Target, a carboxypeptidase regulatory-like domain-containing protein from Planctomycetota: MPRWNLIRTAWTLAVLATLAAWVGCGSGGRETIEVQGVVTLDGQPLADAGVMFSGPEGGSPVATRTDASGAFTVRAVPGSSQVAVSKTETSGGAPPQDDGTMPADGGKVQVKALVPAKYADFRTSGLTVDVASGMEPVRLELTSK

Starting design, an 84-residue minibinder: SIKKKILKYVKKLMEKFSDKEAKKYYKKMIESMLDEYEPKSFSYAILKDEDTDEDYDPIIIKNDKVIYIFGFSEDGIKFFFLQN

The two are predicted to dock like this:
Amino acid sequence: MPRWNLIRTAWTLAVLATLAAWVGCGSGGRETIEVQGVVTLDGQPLADAGVMFSGPEGGSPVATRTDASGAFTVRAVPGSSQVAVSKTETSGGAPPQDDGTMPADGGKVQVKALVPAKYADFRTSGLTVDVASGMEPVRLELTSK
Amino acid sequence: SIKKKILKYVKKLMEKFSDKEAKKYYKKMIESMLDEYEPKSFSYAILKDEDTDEDYDPIIIKNDKVIYIFGFSEDGIKFFFLQN
């Protein structure tokens, strides 16, 4: 084969290596790890709660819900994640419009936090998980104070 | 677009943030969520924290699968995740 093919092959490998680092392979571009855990509030399992992990690079958090035993499973990016937990009750207001328009001003919805709202803010929750391969199940122990 | 309306409102609320690192962190997070999450609707809500006297200025963002509620406080954002 002419040396022209070797030059194109080297160039292609360099581009693919850059793209692989940038786009990744499989589902998500970066390696994710299955994290299992439980959430408690004052020592009791916290069912039907939202659990969110914000990875070390920031960006969109990954989210899941706890089951009846307070257990959850989520796929998170390796590294130190900030964690937020929320459980809410909603009432009142007009339903959100599904056609992309903003609802009328008389449609305000009331949202009641069923766990302390500090846990719903990644910067105030005090919840951090070091996500790593082979990690043990996580215990997120919340208090109502 | 709804995404642009949401971002404009979020930017206005975060103008009150004095902590530059918090503002940068939340802006990046919200922009990423809205890019990944295609909102179909946007509404206002009243969020009450029974443990404090303070009201939050929450917004509800919904598509076919999930509902996010963002509650803005002094230098932070509460994230409430609901499944639709």

The site spanned several strands and loops of the target. The binder's second helix lay along target residues Glu57 to Pro61 and against Phe122 and Arg123. Its second strand paired with target Val109 and Val111, and its fifth strand ran from target Asp121 across Met52 to Arg65. All structures and binding effects here were computed, not measured, and may be mistaken.

Round 1 tried M29E+F42Y+I46L on the starting design, the first parent, and the result was much less likely to bind, by the model. In the parent, binder Met29 rested on target Pro61 and Phe122, Phe42 on target Met102, and Ile46 sat in the paired strand. The variant could not be placed reliably. A charge beside nonpolar rings may have been costly, but the swaps were not separated.

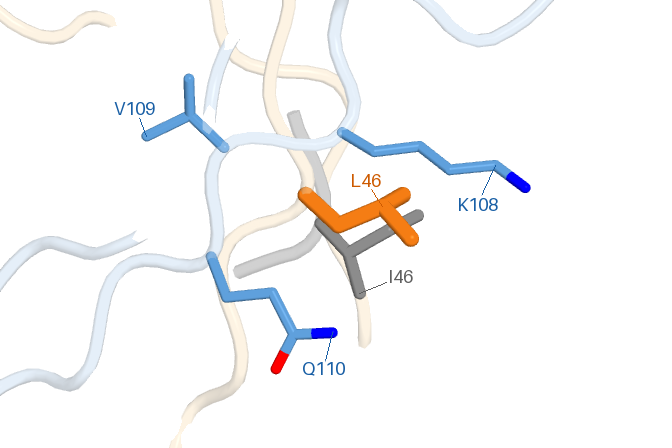
I46L beside target Lys108, Val109 and Gln110, with the old side chain gray, the new one orange and target residues blue. In every panel, a dashed line is a polar contact in that particular model; the text counts only contacts that most of the models share.

Round 2, I2K+Y25F+I46F, left the modelled chance of binding about the same. Binder Phe25, in the second helix, gave up tyrosine's hydrogen bond to target Ser54 but stayed against Phe122 and Arg123. Binder Lys2 lost the contact with target Gly100, and as the pose shifted, Phe46 kept its backbone pairing with target Val109 but not Val111. The hydroxyl at 25 looked dispensable, though opposing effects could have cancelled. The parent stayed.

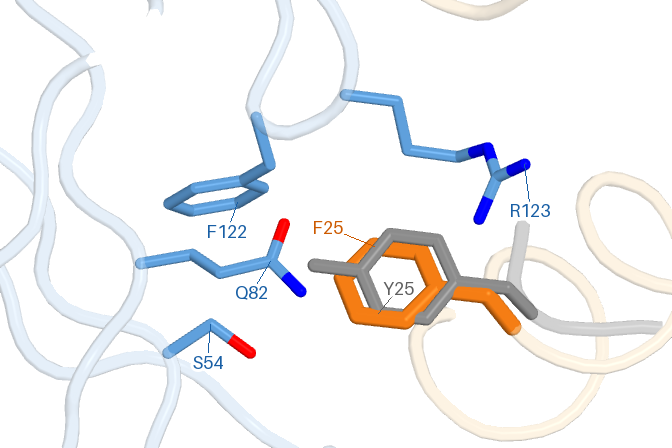
Y25F with target Ser54, Gln82, Phe122 and Arg123.

In round 3, M29V+S43G made binding much more likely, by the model. Binder Val29 kept target Phe122 and exchanged Pro61 for Gly58, while nearby binder Tyr25 gained target Glu57 and Gly58. Gly43, in the first strand, left target Pro103 and only grazed Pro96 and Met102. A shorter nonpolar side chain at 29 may have let the target's glycine-rich loop settle closer, though the swap at 43 could also have contributed. This became the parent.

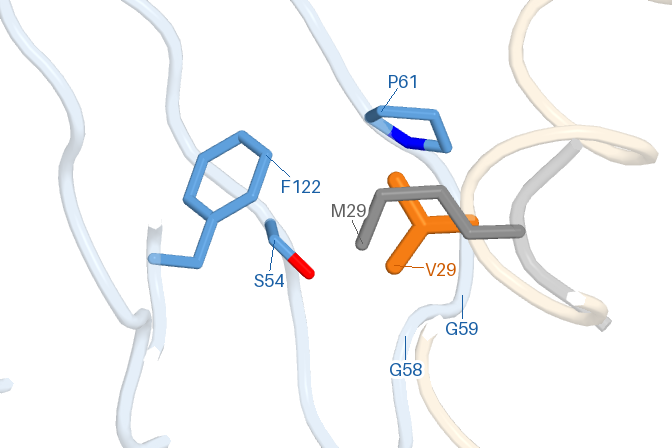
M29V with target Ser54, Gly58, Gly59, Pro61 and Phe122.

Round 4 brought Y26I+F42L+F80Y, which the model judged far less likely to bind. No dependable complex emerged. Binder Tyr26 had hydrogen-bonded to target Asp121 and leaned on Arg123, and isoleucine could not supply that bond. Binder Phe42 had touched target Gly100, and Phe80 had fitted against target Ser86, Thr88 and Ala120, where an added hydroxyl might have lacked room.

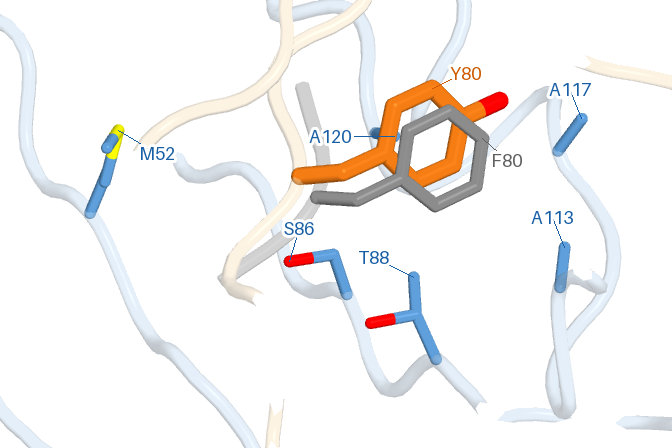
F80Y among target Met52, Ser86, Thr88, Ala117 and Ala120.

With V29A+A45G+F79L in round 5, the predicted likelihood of binding fell sharply, and the binder's position became uncertain. Each swap shrank a side chain at the interface: binder Val29 had met target Gly58 and Phe122, Ala45 had met Val109, and Phe79 had bridged Met52 and Phe122. Thinning the cover over target Phe122 from two sides was a plausible cause.

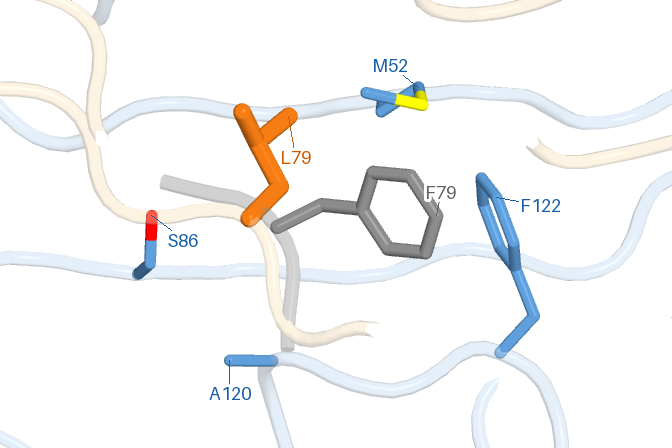
F79L with target Met52, Ser86, Ala120 and Phe122.

Round 6, V29M+G43S+L47A, was less likely to bind, by the model. It undid round 3: binder Met29 returned to target Pro61, and Tyr25 lost target Glu57 and Gly58. Binder Ser43 only brushed target Met102, and Ala47 still touched Val111. The reversal supported the earlier pair of swaps without telling them apart.

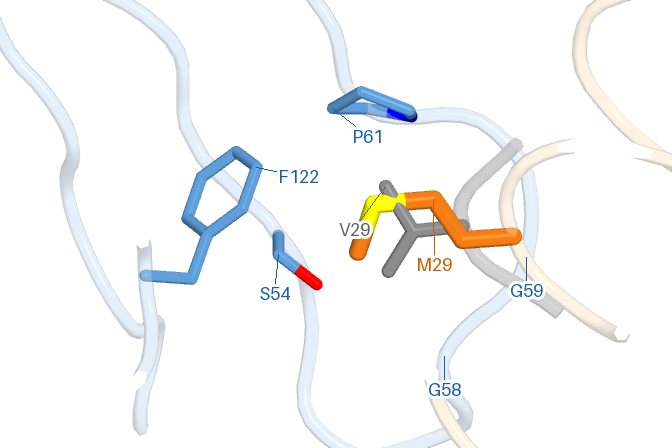
V29M with target Ser54, Gly58, Gly59, Pro61 and Phe122.

Round 7 combined D57E+K78M+L82H, and the model put binding at much lower odds. Binder Glu57, in the third strand, lost the salt bridge that aspartate had made with target Lys108. In the fifth strand, Met78 kept target Ala117 and Ala120, His82 had little contact, and Phe81 lost its backbone hydrogen bond to target Arg65. Removing the positive charge near target Asp121 may also have hurt.

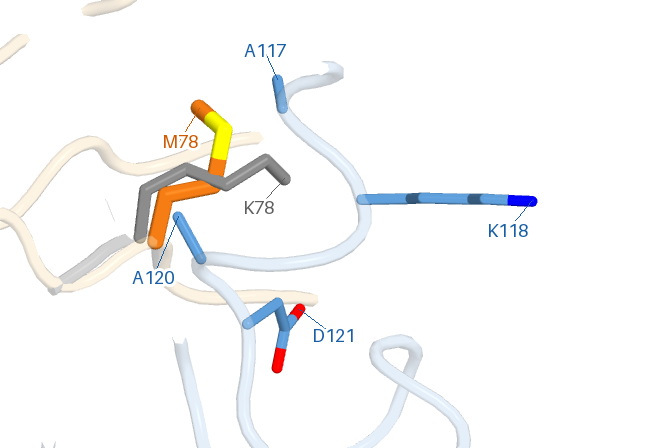
K78M with target Ala117, Lys118, Ala120 and Asp121.

Round 8 tested Y25F+E36K+D51F, which was more likely to bind, by the model. Binder Phe25 lost the bond to target Ser54 but added Pro56 and Gln82 to its neighbours, and Val29 gained a backbone hydrogen bond with target Gly58. Binder Lys36 reached target Val62. In the loop after the second strand, Asp51 had hardly met the target, whereas Phe51 lay across Leu114, Val115, Pro116 and Ser144. Covering that largely nonpolar patch probably helped, although no swap was isolated. The salt bridge from binder Asp57 to target Lys108 disappeared, so it was apparently not essential. This became the parent.

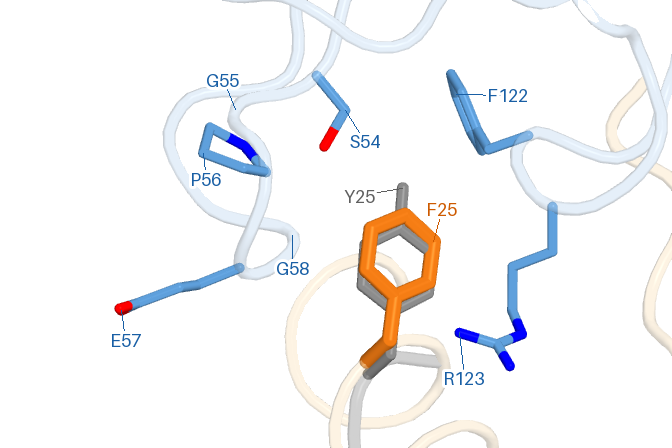
Y25F with target Ser54, Pro56, Glu57, Gly58, Phe122 and Arg123.

In round 9, D49V+K65E+Q83A lowered the modelled chance of binding. Binder Val49 sat more firmly on target Ala113 and Ala117 than aspartate had, Ala83 met target Arg65, and position 65 of the binder stayed clear of the target. However, binder Glu50 lost its salt bridge to target Lys112 and Phe51 slipped off Leu114. The gain at 49 may have disturbed the adjoining loop.

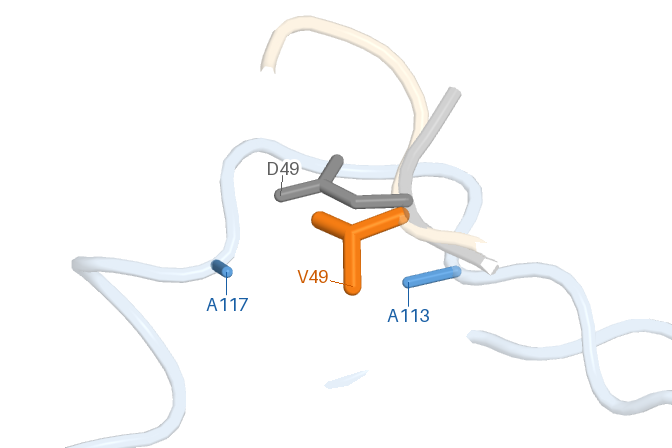
D49V with target Ala113 and Ala117.

Round 10, M33L+D49V+G76S, was less likely to bind, by the model. Binder Leu33 kept methionine's partners, target Met52 and Pro61. Binder Val49 touched target Ala113, and Ser76 added a hydrogen bond to target Asp121. Meanwhile binder Phe25 lost target Pro56 and Phe79 lost Met52, suggesting that the new contacts came at the expense of the aromatic fit.

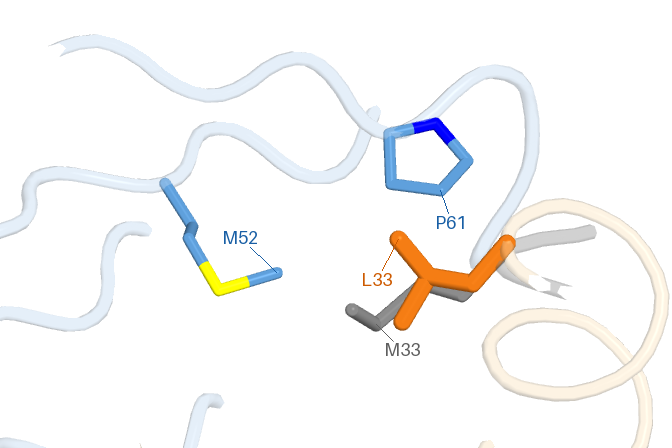
M33L with target Met52 and Pro61.

The model rated F25I+I77F, in round 11, as far less likely to bind and found no trustworthy placement for it. Binder Phe25 had reached from target Pro56 to Arg123, a spread that a branched isoleucine would struggle to cover. Ile77 had only skimmed target Ala120 and Asp121, so a ring there might instead have crowded the binder's own fold.

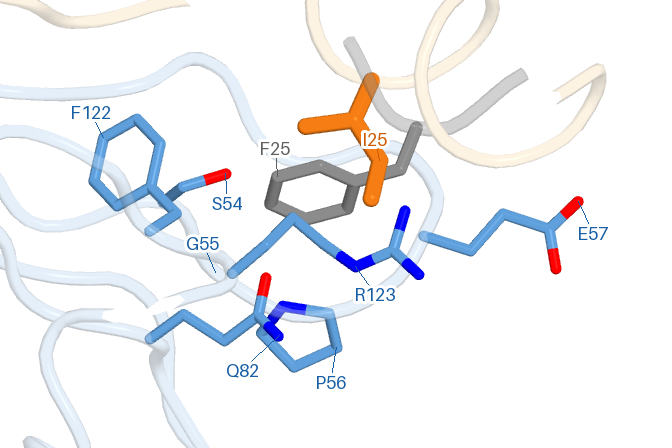
F25I with target Pro56, Glu57, Gln82, Phe122 and Arg123.

Round 12 paired D49V+I60V, and binding became much less likely in the model. Binder Val49 again met target Ala113, while the shorter Val60, in the third strand, drew back from target Pro96. Elsewhere, binder Tyr37 lost its hydrogen bond to the backbone of target Ala63, Phe81 lost Thr64, and Leu82 gained Thr88. These modest changes did not readily explain so large a drop.

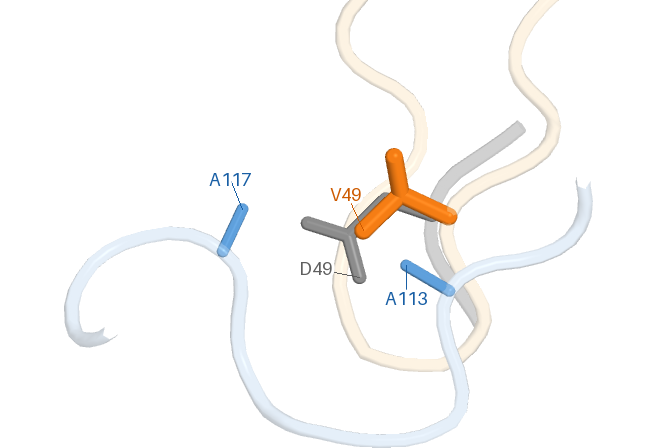
D49V beside target Ala113 and Ala117.

For round 13, S32P+Y56I+K62F, the model gave a far lower chance of binding and no settled complex. Binder Ser32 had touched target Pro61 from within the second helix, whereas Tyr56 and Lys62 had been marginal to the interface. Proline lacks a backbone amide hydrogen and could have kinked the helix.

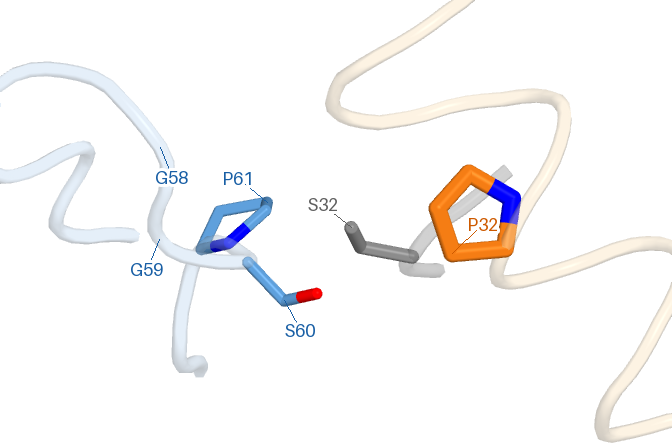
S32P with target Gly58, Gly59, Ser60 and Pro61.

Round 14 introduced V29E+I46L+F51W, a variant much less likely to bind, by the model. Binder Glu29 made hydrogen bonds to target Ser54 and the Gly59 backbone but lost Phe122 and the backbone bond with Gly58. Binder Phe25 also lost target Pro56, Glu57 and Gly58. Leu46 stayed paired with the target strand but left Lys108, and Trp51 kept phenylalanine's partners. As suspected in round 1, glutamate seemed a poor match at 29, even with polar partners available.

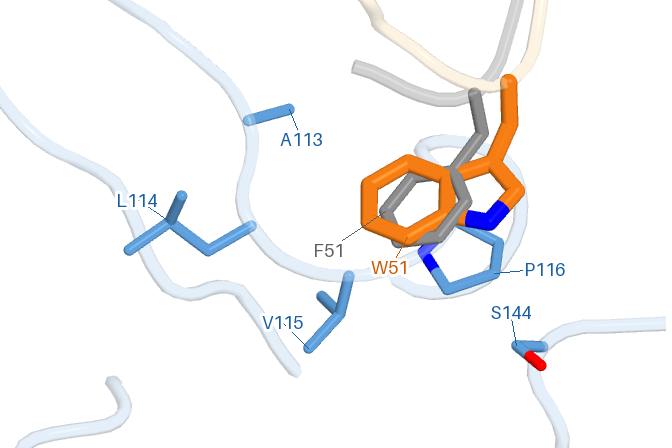
F51W with target Ala113, Leu114, Val115, Pro116 and Ser144.

In round 15, S41T+F51L+F80N cut the predicted likelihood of binding steeply. Binder Thr41 lost serine's contacts with target Pro96 and Asp98. Of the patch under binder Phe51, leucine retained only target Pro116. Binder Asn80 kept target Ser86 and Thr88 but lost Ala113 and Ala120. Both phenylalanines had apparently covered nonpolar surface that their smaller replacements could not.

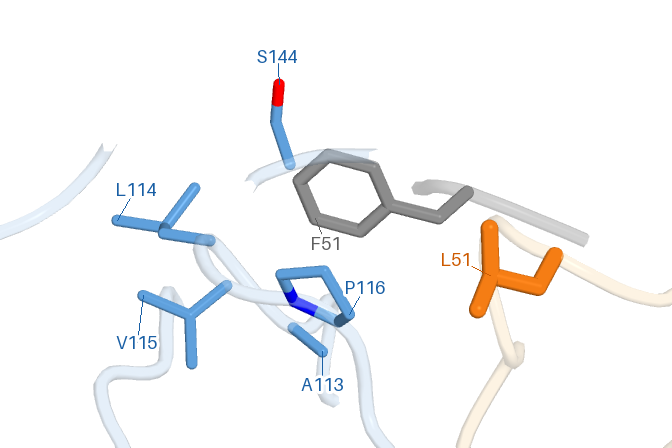
F51L with target Ala113, Leu114, Val115, Pro116 and Ser144.

Round 16 changed the second helix with F25L+K28E+K36N, and the model found it far less likely to bind. Binder Leu25 held only target Arg123. Binder Glu28 withdrew from the loop that lysine had lain against, perhaps repelled by target Glu57, and Asn36 lost target Val62. Binder Val29 also lost target Gly58, so the helix had largely released that loop.

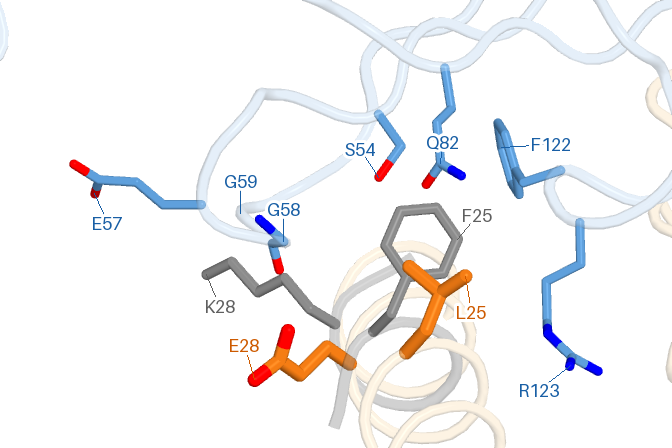
F25L and K28E with target Glu57, Gly58, Gly59, Phe122 and Arg123.

With F25E+F42L+L47K, round 17 was much less likely to bind, by the model, which could not position it with confidence. Charges replaced binder Phe25, next to target Glu57 and Phe122, and Leu47, on target Val111. Binder Phe42 had lain along target Asp98 to Gly100. Burying charges where nonpolar groups had fitted was a likely penalty.

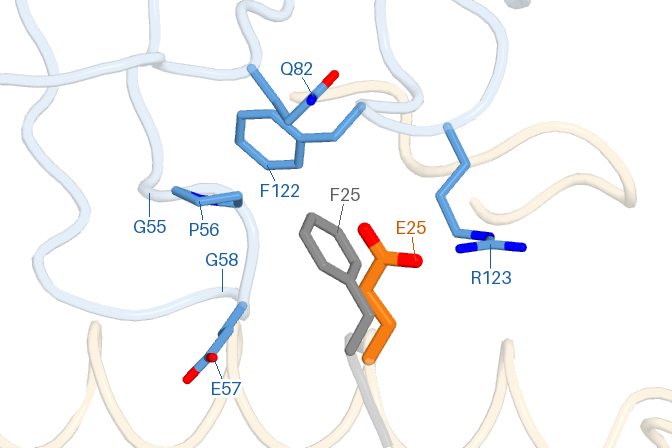
F25E laid onto the parent's pose, with target Pro56, Glu57, Gly58, Gln82, Phe122 and Arg123.

Round 18, I46F+F81V, reduced the odds of binding in the model. Binder Phe46 kept isoleucine's contacts, including the strand pairing. Binder Val81 preserved the backbone hydrogen bonds to target Arg65 and Ser86 and still touched Met52 and Ala63, but its side chain no longer reached Thr64 or Arg65. The missing ring was the more visible loss, though it was not tested alone.

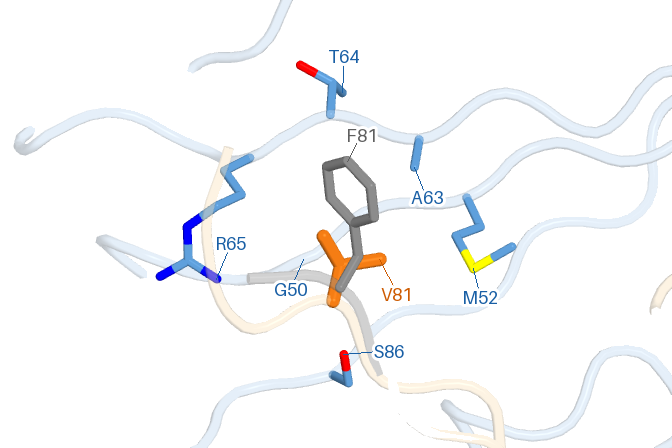
F81V with target Met52, Ala63, Thr64, Arg65 and Ser86.

Round 19 tried M33L+D49V+F51L, and by the model binding was far less likely, with no reliable arrangement of the two chains. Binder Met33 had touched target Met52 and Pro61, and Asp49 had been at the fringe of Ala113 and Ala117. The first two swaps had appeared with a milder loss in round 10, which cast suspicion on removing binder Phe51 from target Leu114 to Pro116.

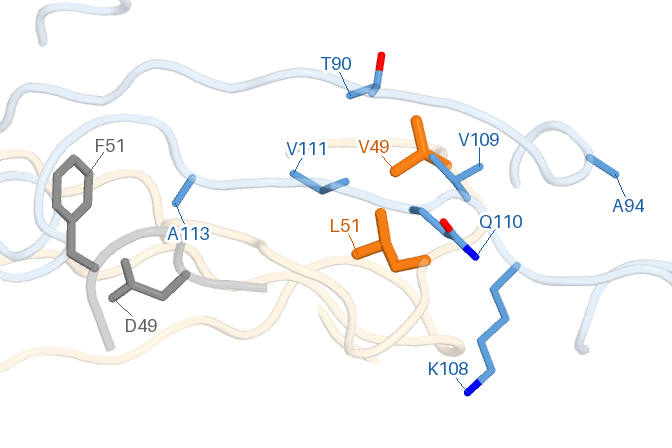
F51L and D49V laid onto the parent's pose, with target Lys108, Val109, Gln110, Val111 and Ala113.

The best design was the parent from round 8, carrying Y25F+M29V+E36K+S43G+D51F. By the model it was much more likely to bind than the start, and its interface was predicted with confidence.

Final sequence: SIKKKILKYVKKLMEKFSDKEAKKFYKKVIESMLDKYEPKSFGYAILKDEFTDEDYDPIIIKNDKVIYIFGFSEDGIKFFFLQN

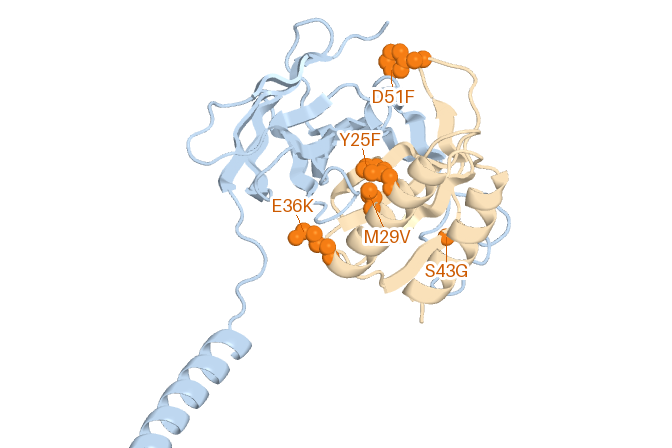
The whole final complex, with the target pale blue, the binder pale orange and side chains that differ from the start as orange spheres.

The predictions favored a binder with aromatic side chains over the target's nonpolar patches: Phe25 between target Pro56 and Phe122, Phe51 on Leu114 to Pro116, and Phe79, Phe80 and Phe81 across Met52, Ala120 and Arg65. They favored a compact, nonpolar valine at binder position 29 beside target Gly58, together with glycine at 43, and a second strand whose backbone paired with target Val109 to Ala113. The preferred design also set binder Tyr26 and Lys78 against target Asp121, Asp19 against Arg123, Glu50 against Lys112, Lys28 along the Glu57 loop and Lys36 on Val62.

They disfavored variants with non-aromatic residues at binder positions 25, 51 or 79 to 81, acidic residues at 25, 28 or 29, proline in the second helix, or valine at 49. Since swaps always came in groups, these preferences were inferences about combinations. Added hydrogen bonds or contacts did not improve predicted binding when the aromatic side chains lost their fit.